The starting design is a 63-residue minibinder that lays two helices, and the loop between them, against a rhodanese-like domain-containing protein from Sphingobacterium. Every structure and outcome here is computed by a predictive model, with nothing measured in the lab.

The target: MALEATGAVILDARSSEEFKAGYIPKSIHIGWKGPFKIWVQKIFMDKHQPIIYVADHSSITLVFEMLTELGYTQVLGYLHDGVDSYKKQYLLNTVDEVDAATYLDLSTKGQIIDVRSEKEFAEGHIDNAMNFPLKDLGNFNINLPEYNNYYVQCLSGYRSMIAISILKAKGIENVVNIKGGYQALKKIKEEK

The starting design: DEEKLIFFLSVQSLIELYKNGKISKEEFEKKFKIVVLVFSGNGKNYEKLVKIAEKLFEKIKKQ

Folding the sequences together gives this model.
């Protein structure tokens, strides 16, 4: 939805914890408390994309002002009461998550998807990780091999939640976040 | 339906931004037109959505 040429997208700028606990299906998550300015522009390259956003009360005006400053021409407002009215009538989606230690102990690890840049991946990555940089997921031309589960990681967690929201919006629901990303995975493997 | 709920909440938020001085009357009117066009589809729901939004706008004038 958010990556389509038509229609409105719901941009969920709440925390990653709030998003994973319950969000309106097909919403794209880009957390306000992080590099929002950078990533909103990389994900929504079309400045005419109609956007309706969700944000914490304290951030509602700031998100609006930032999107306007960046030149988005069709900021259609926000959901007045966040997800509260929606969840009274409709089911919210959620994001599954595992910590790095739990992931490393899995008997069947599935396919790990590293959404860091090509440079970060080349400098070091988890064995058998597939590199799909987040900047490239926004183009709607994602071809993943068939697996029971995909485990998504970035450096520390911000980018992976964006990536997961995009993948789920495309109908790839069998995705799990690795909490703490590559930093957490590397730390545990080096301590063995 | 989901679409009508999201439309209603979106229009309500634009009204709040206008009342709180965050957008001008001209900006509100421009964005209001865009919201109605986006949610109308091929114009099938255009008149219904305009009526809903106009009732909300009248509530703003009353405070």

The binder's first helix runs from the target's Tyr86 and Tyr90 to its loop around Tyr78 and His80. The connecting loop rests near the target's Phe64, and the second helix covers its Leu76 and Ile52. Each trial changes the incumbent, the best design so far.

The first trial changes glutamine 12 to arginine, glutamate 16 to arginine and phenylalanine 39 to valine, and in terms of predicted binding it is a large step backward. Gln12 and Glu16 both lie against the target's His80, and Phe39 against its Ile52. The variant has no reliable placement, so any explanation is inference: two arginines may crowd the histidine, or valine may fall short of Ile52.

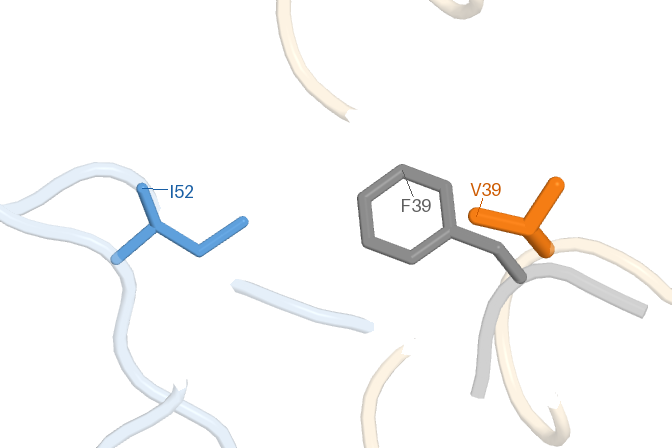
Phenylalanine 39 to valine by the target's Ile52, overlaid on the incumbent's pose, with the old side chain gray, the new one orange and target residues blue. Only one of the repeated predictions is pictured each time, with dashes for its possible hydrogen bonds; the discussion ignores those that don't recur across predictions.

Next come glutamate 2 to phenylalanine and serine 13 to tyrosine, and what they do to modelled binding is weaken it sharply. Glu2 hydrogen-bonds to the target's Tyr86, and Ser13 to the backbone of its Tyr78. No dependable pose emerges. Serine can sit very close to a backbone, so a tyrosine ring may not fit there, though neither change is tested alone.

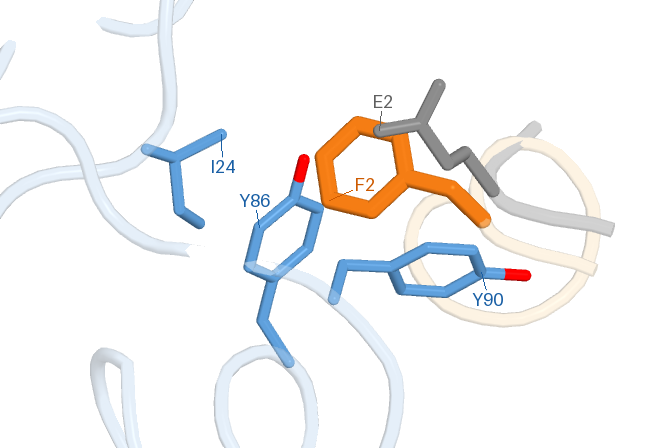
Glutamate 2 to phenylalanine, overlaid on the incumbent's pose near the target's Tyr86 and Tyr90.

In this model, aspartate 1 to asparagine, leucine 9 to tyrosine and lysine 31 to glutamate appear to leave the binder far worse at binding. Asp1 only grazes the target, but Leu9 nestles against the target's Leu79 and Ser85, and Lys31 bonds to the backbone of its Val75. The complex becomes uncertain, perhaps because tyrosine is too bulky or because glutamate cannot donate a hydrogen bond as lysine does.

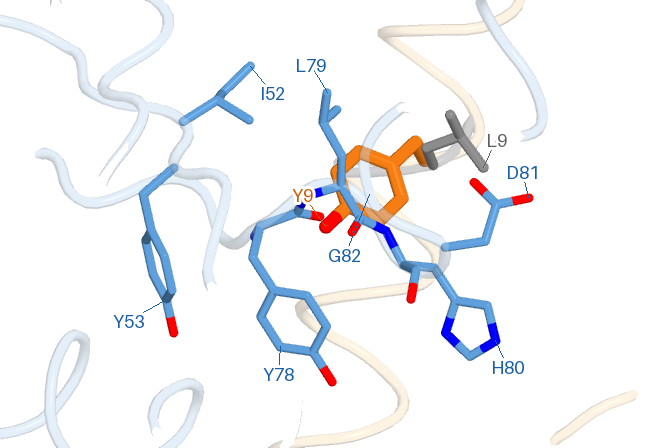
Leucine 9 to tyrosine, overlaid on the incumbent's pose beside the target's Leu79 and His80.

With glutamine 12 to lysine and isoleucine 23 to alanine, the predicted interface is far worse than the incumbent's. One change puts a positive charge by the target's His80, and the other trims a loop residue that leans on its Phe64. Either could explain why the model cannot settle on a pose.

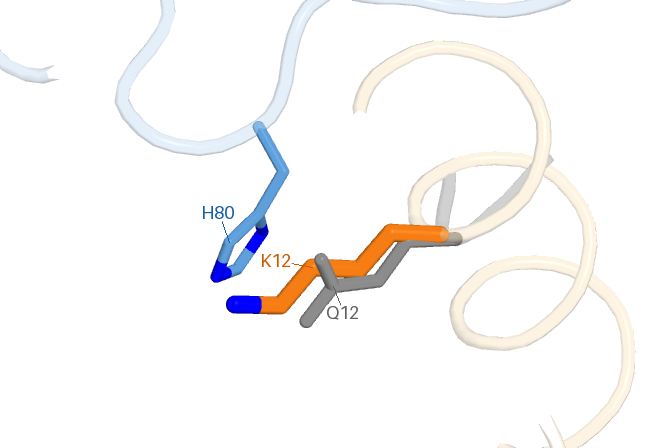
Glutamine 12 to lysine next to the target's His80.

Modelling leucine 9 to glutamate alone suggests much poorer binding, and the binder's position is left in doubt. Leucine's contact with the target's Leu79 and Ser85 gives way to a negative charge, which is probably costly to bury and may be repelled by the target's nearby Asp81.

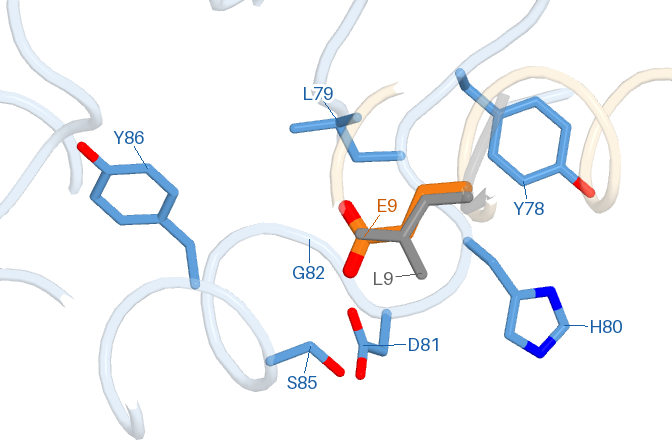
Leucine 9 to glutamate, overlaid on the incumbent's pose near the target's Leu79, Asp81 and Ser85.

For predicted binding, leucine 5 to asparagine is a large step down from the incumbent. Leu5 fits against the target's Ser85, Tyr86 and Tyr90, and the variant finds no convincing pose. Those aromatic rings presumably suit a greasy neighbor better than a short polar amide.

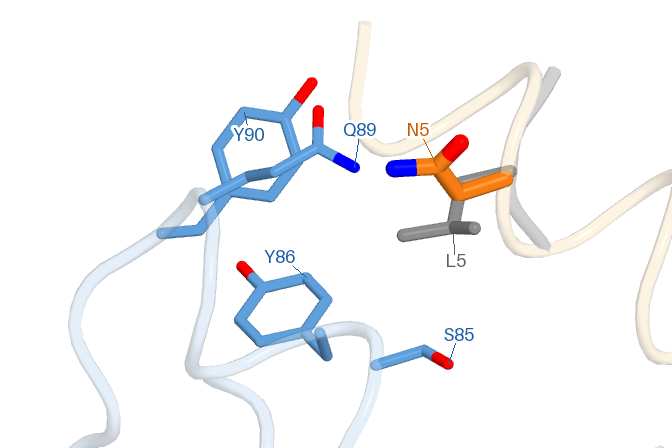
Leucine 5 to asparagine, overlaid on the incumbent's pose by the target's Ser85, Tyr86 and Tyr90.

What glutamine 12 to lysine, serine 13 to histidine and valine 38 to isoleucine do to computed binding is weaken it greatly. Ser13 sits tight against the target's Tyr78, and Val38 against its Pro50 and Leu76. Both grow larger, so crowding is plausible, but without a trustworthy pose the three changes cannot be told apart.

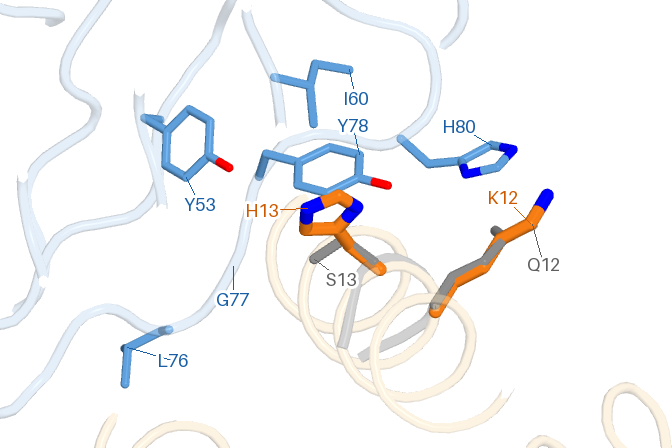
Serine 13 to histidine and glutamine 12 to lysine, overlaid on the incumbent's pose by the target's Tyr78 and His80.

Glutamate 2 to aspartate with lysine 31 to tyrosine appears, in the model, to make a much worse binder. Again the placement is unresolved. Aspartate may be too short to reach the target's Tyr86, while a rigid tyrosine may be unable to both lie along its Phe64 and reach its Val75 backbone, as flexible lysine does.

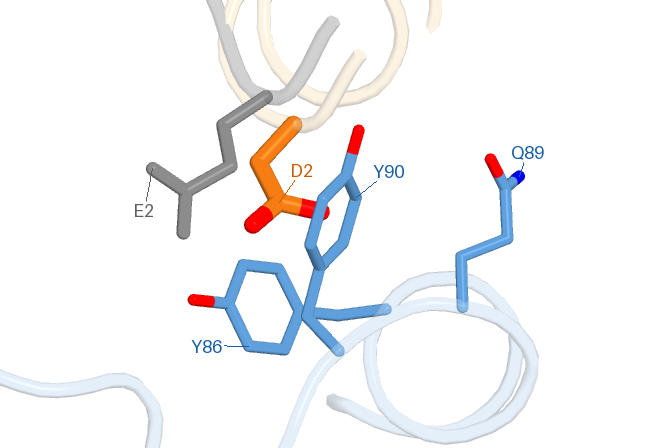
Glutamate 2 to aspartate, overlaid on the incumbent's pose near the target's Tyr86 and Tyr90.

With serine 10 to alanine and lysine 31 to arginine, the predicted interface is far better than the incumbent's. Position 10 trades a hydrogen bond with the target's Leu76 backbone for nonpolar contact with its Ile52, while Arg31 keeps both of lysine's contacts. Nearby, the binder's Leu9 now touches the target's His80, and Glu16 bonds to that histidine and to the target's Tyr78. Alanine may seat the helix more snugly, but the credit belongs to the pair, and both are carried forward.

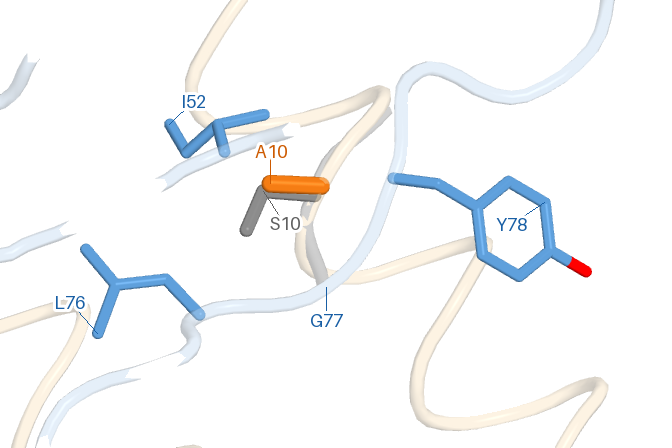
Serine 10 to alanine among the target's Ile52, Leu76 and Tyr78.

Modelling glutamate 3 to glutamine and glutamine 12 to asparagine suggests far poorer binding. Glu3 only brushes the target's Ala5 and Thr6, whereas Gln12 rests on its His80, and neither replacement holds a lasting contact. The newly gained contacts of the binder's Leu9 and Glu16 vanish too, so shortening position 12 may loosen this whole stretch.

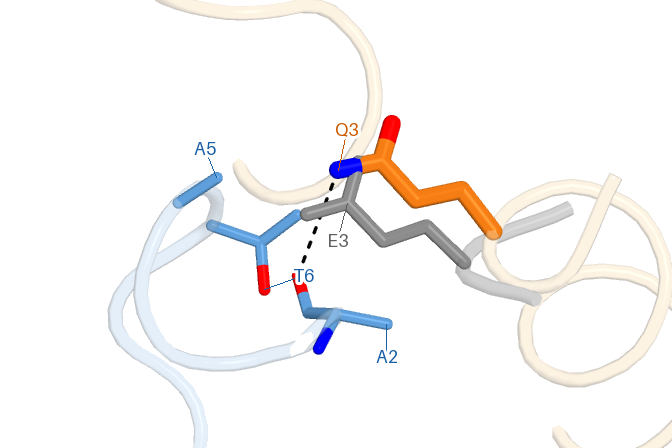
Glutamate 3 to glutamine near the target's Ala5 and Thr6.

Aspartate 1 to serine, glutamate 2 to proline and glutamine 12 to lysine are together a large step backward in predicted binding. Ser1 keeps a backbone bond to the target's Tyr90, Pro2 touches both target tyrosines without glutamate's hydrogen bonds, and Lys12 still meets His80. Farther along, the binder's Leu14, Glu16 and Leu17 each lose a contact, hinting that the helix shifts.

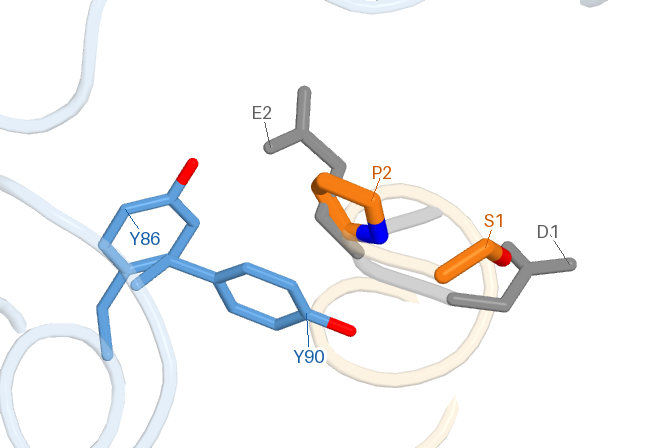
Glutamate 2 to proline and aspartate 1 to serine by the target's Tyr86 and Tyr90.

What leucine 9 to glutamine, lysine 22 to valine and isoleucine 34 to glutamine do to modelled binding is strengthen it. Gln9 stays against the target's Leu79 and adds hydrogen bonds to the backbone of His80 and Asp81 and to the Asp81 side chain. Unlike glutamate, its neutral amide can donate such bonds. Val22 keeps the target's Thr61 and adds Phe64, while Gln34 gives up the target's Leu76 for a bond to its Thr73 backbone. All three join the incumbent.

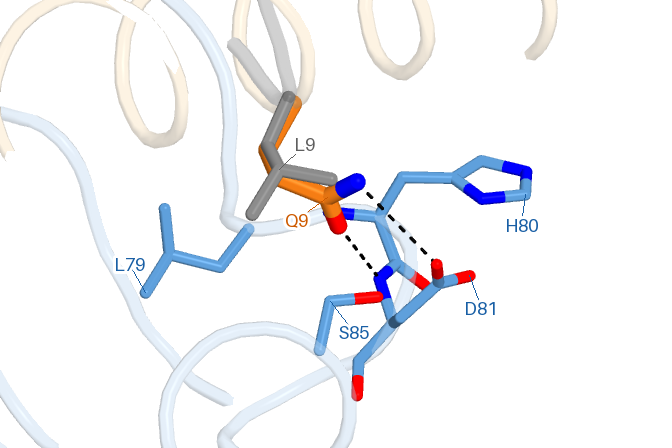
Leucine 9 to glutamine beside the target's Leu79, His80 and Asp81.

In this model, leucine 17 to alanine and glutamine 34 to leucine seem to leave the binder far worse at binding. Leu34 regains the target's Leu76 but loses the Thr73 bond. Ala17 no longer reaches the target's Phe64 or Tyr78, and the binder's Val22 and Ile23 each lose a contact as well. A gap in that hydrophobic cluster is a likely cause, though it is not isolated.

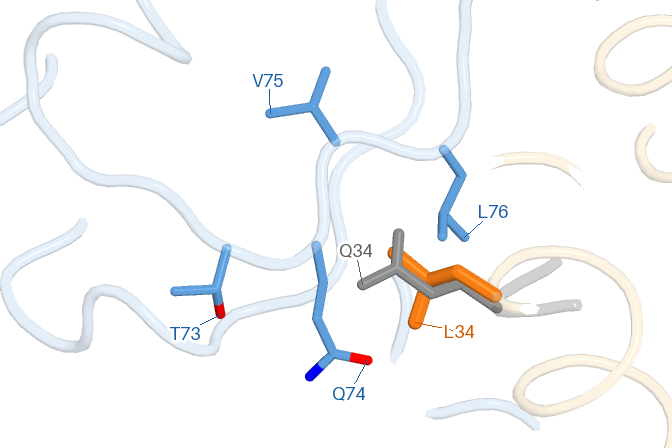
Glutamine 34 to leucine near the target's Thr73, Gln74 and Leu76.

With glutamate 2 to proline by itself, the predicted interface is about equal to the incumbent's, so glutamate stays. Proline drops the hydrogen bonds but still lies against the target's Tyr86 and Tyr90, and it is usually comfortable at the start of a helix. Those bonds look dispensable here, which turns suspicion for the earlier loss with proline toward Ser1 or Lys12, although the incumbent has changed since.

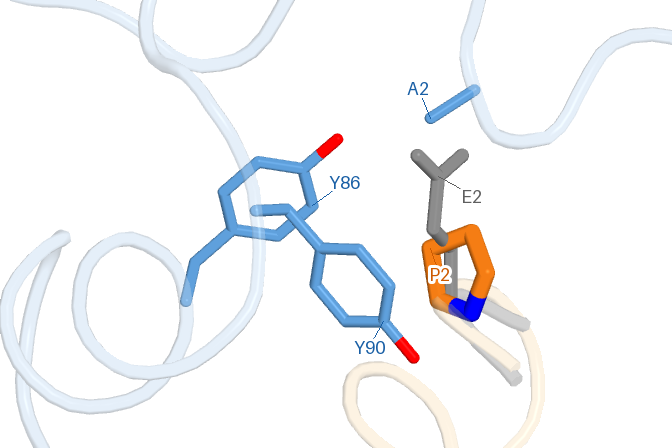
Glutamate 2 to proline against the target's Tyr86 and Tyr90.

Modelling leucine 17 to phenylalanine suggests better binding. The ring keeps leucine's contacts with the target's Phe64 and Tyr78 and extends to its Ile60, apparently filling this hydrophobic patch more completely. The binder's Asn42 also picks up the target's Thr6. Phe17 is carried forward.

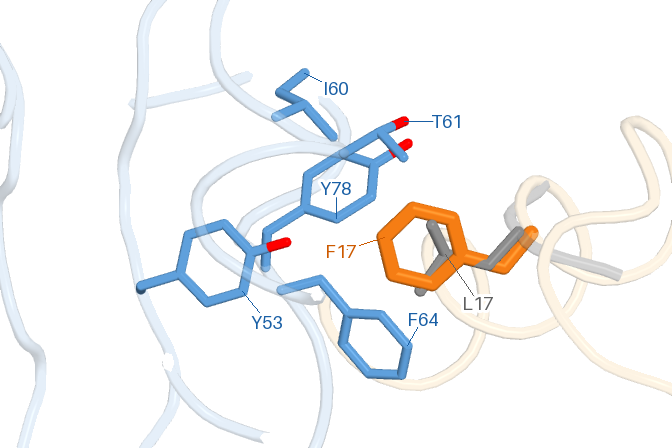
Leucine 17 to phenylalanine among the target's Ile60, Phe64 and Tyr78.

In terms of predicted binding, glutamine 9 to methionine is a step backward. Methionine has similar reach and still touches the target's Leu79, but it loses the hydrogen bonds that glutamine makes to His80, Asp81 and, in this incumbent, Ser85. That suggests the amide itself matters, beyond the space it fills.

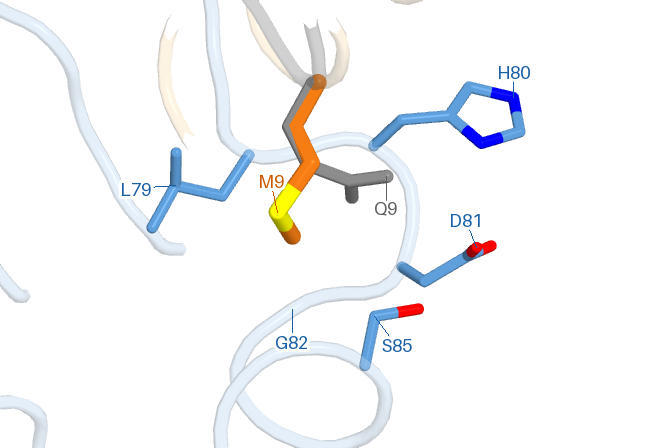
Glutamine 9 to methionine by the target's Leu79, His80, Asp81 and Ser85.

What glutamate 3 to histidine and phenylalanine 17 to threonine do to computed binding is weaken it severely. His3 removes a like-charge pairing with the target's Glu4 and bonds to its Ala2 backbone. Thr17, however, loses the target's Ile60 and Phe64 and only skims its Tyr78. As with alanine, a small residue at 17 probably leaves the patch underfilled.

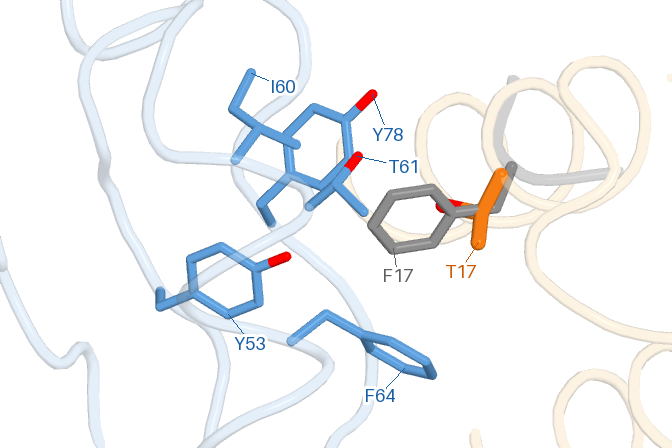
Phenylalanine 17 to threonine near the target's Ile60, Phe64 and Tyr78.

Leucine 5 to glutamate and glutamine 9 to tyrosine appear, in the model, to leave a far worse binder. Glu5 exchanges contact with the target's Tyr86 for a bond to its Gln89. Tyr9 keeps the target's Leu79 and Ser85 but gives up the bonds to His80 and Asp81, and the binder's Ala10 comes away from Ile52. Both changes echo earlier losses at these positions, and either could be responsible.

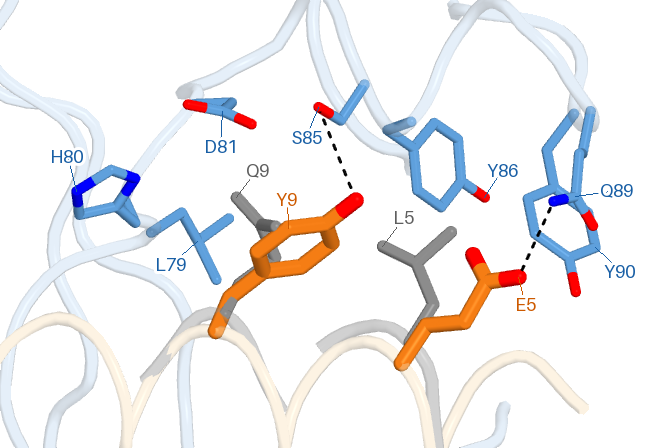
Glutamine 9 to tyrosine and leucine 5 to glutamate by the target's Leu79, Ser85, Tyr86 and Gln89.

The overall best design carries Gln9, Ala10, Phe17, Val22, Arg31 and Gln34. Its modelled interface is confident, and it is predicted to bind far better than the start.

Its sequence: DEEKLIFFQAVQSLIEFYKNGVISKEEFEKRFKQVVLVFSGNGKNYEKLVKIAEKLFEKIKKQ

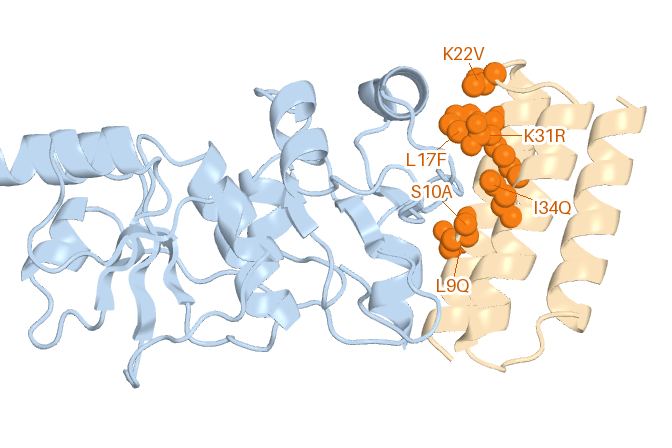
The final complex, with the target pale blue, the binder pale orange and side chains that differ from the start as orange spheres.

For this target, the predictions most clearly favor three things, each backed by a single change: leucine at binder position 5 against the target's Tyr86, a neutral glutamine at 9 to bond with its His80 and Asp81, and a large hydrophobic ring at 17 to cover its Ile60, Phe64 and Tyr78. Grouped changes give softer support to small residues at 10 and 13, glutamine at 12 and 34, hydrophobic loop residues at 22 and 23, and a long, positive hydrogen-bond donor at 31. Val35, Val38 and Phe39 supply the second helix's nonpolar contact with the target's Leu76 and Ile52, while position 2 accepts either glutamate or proline. The predictions argue against polar residues at 5, a negative charge or methionine at 9 and, less certainly, tyrosine at 9, a positive charge at 12, rings at 13 and anything small at 17.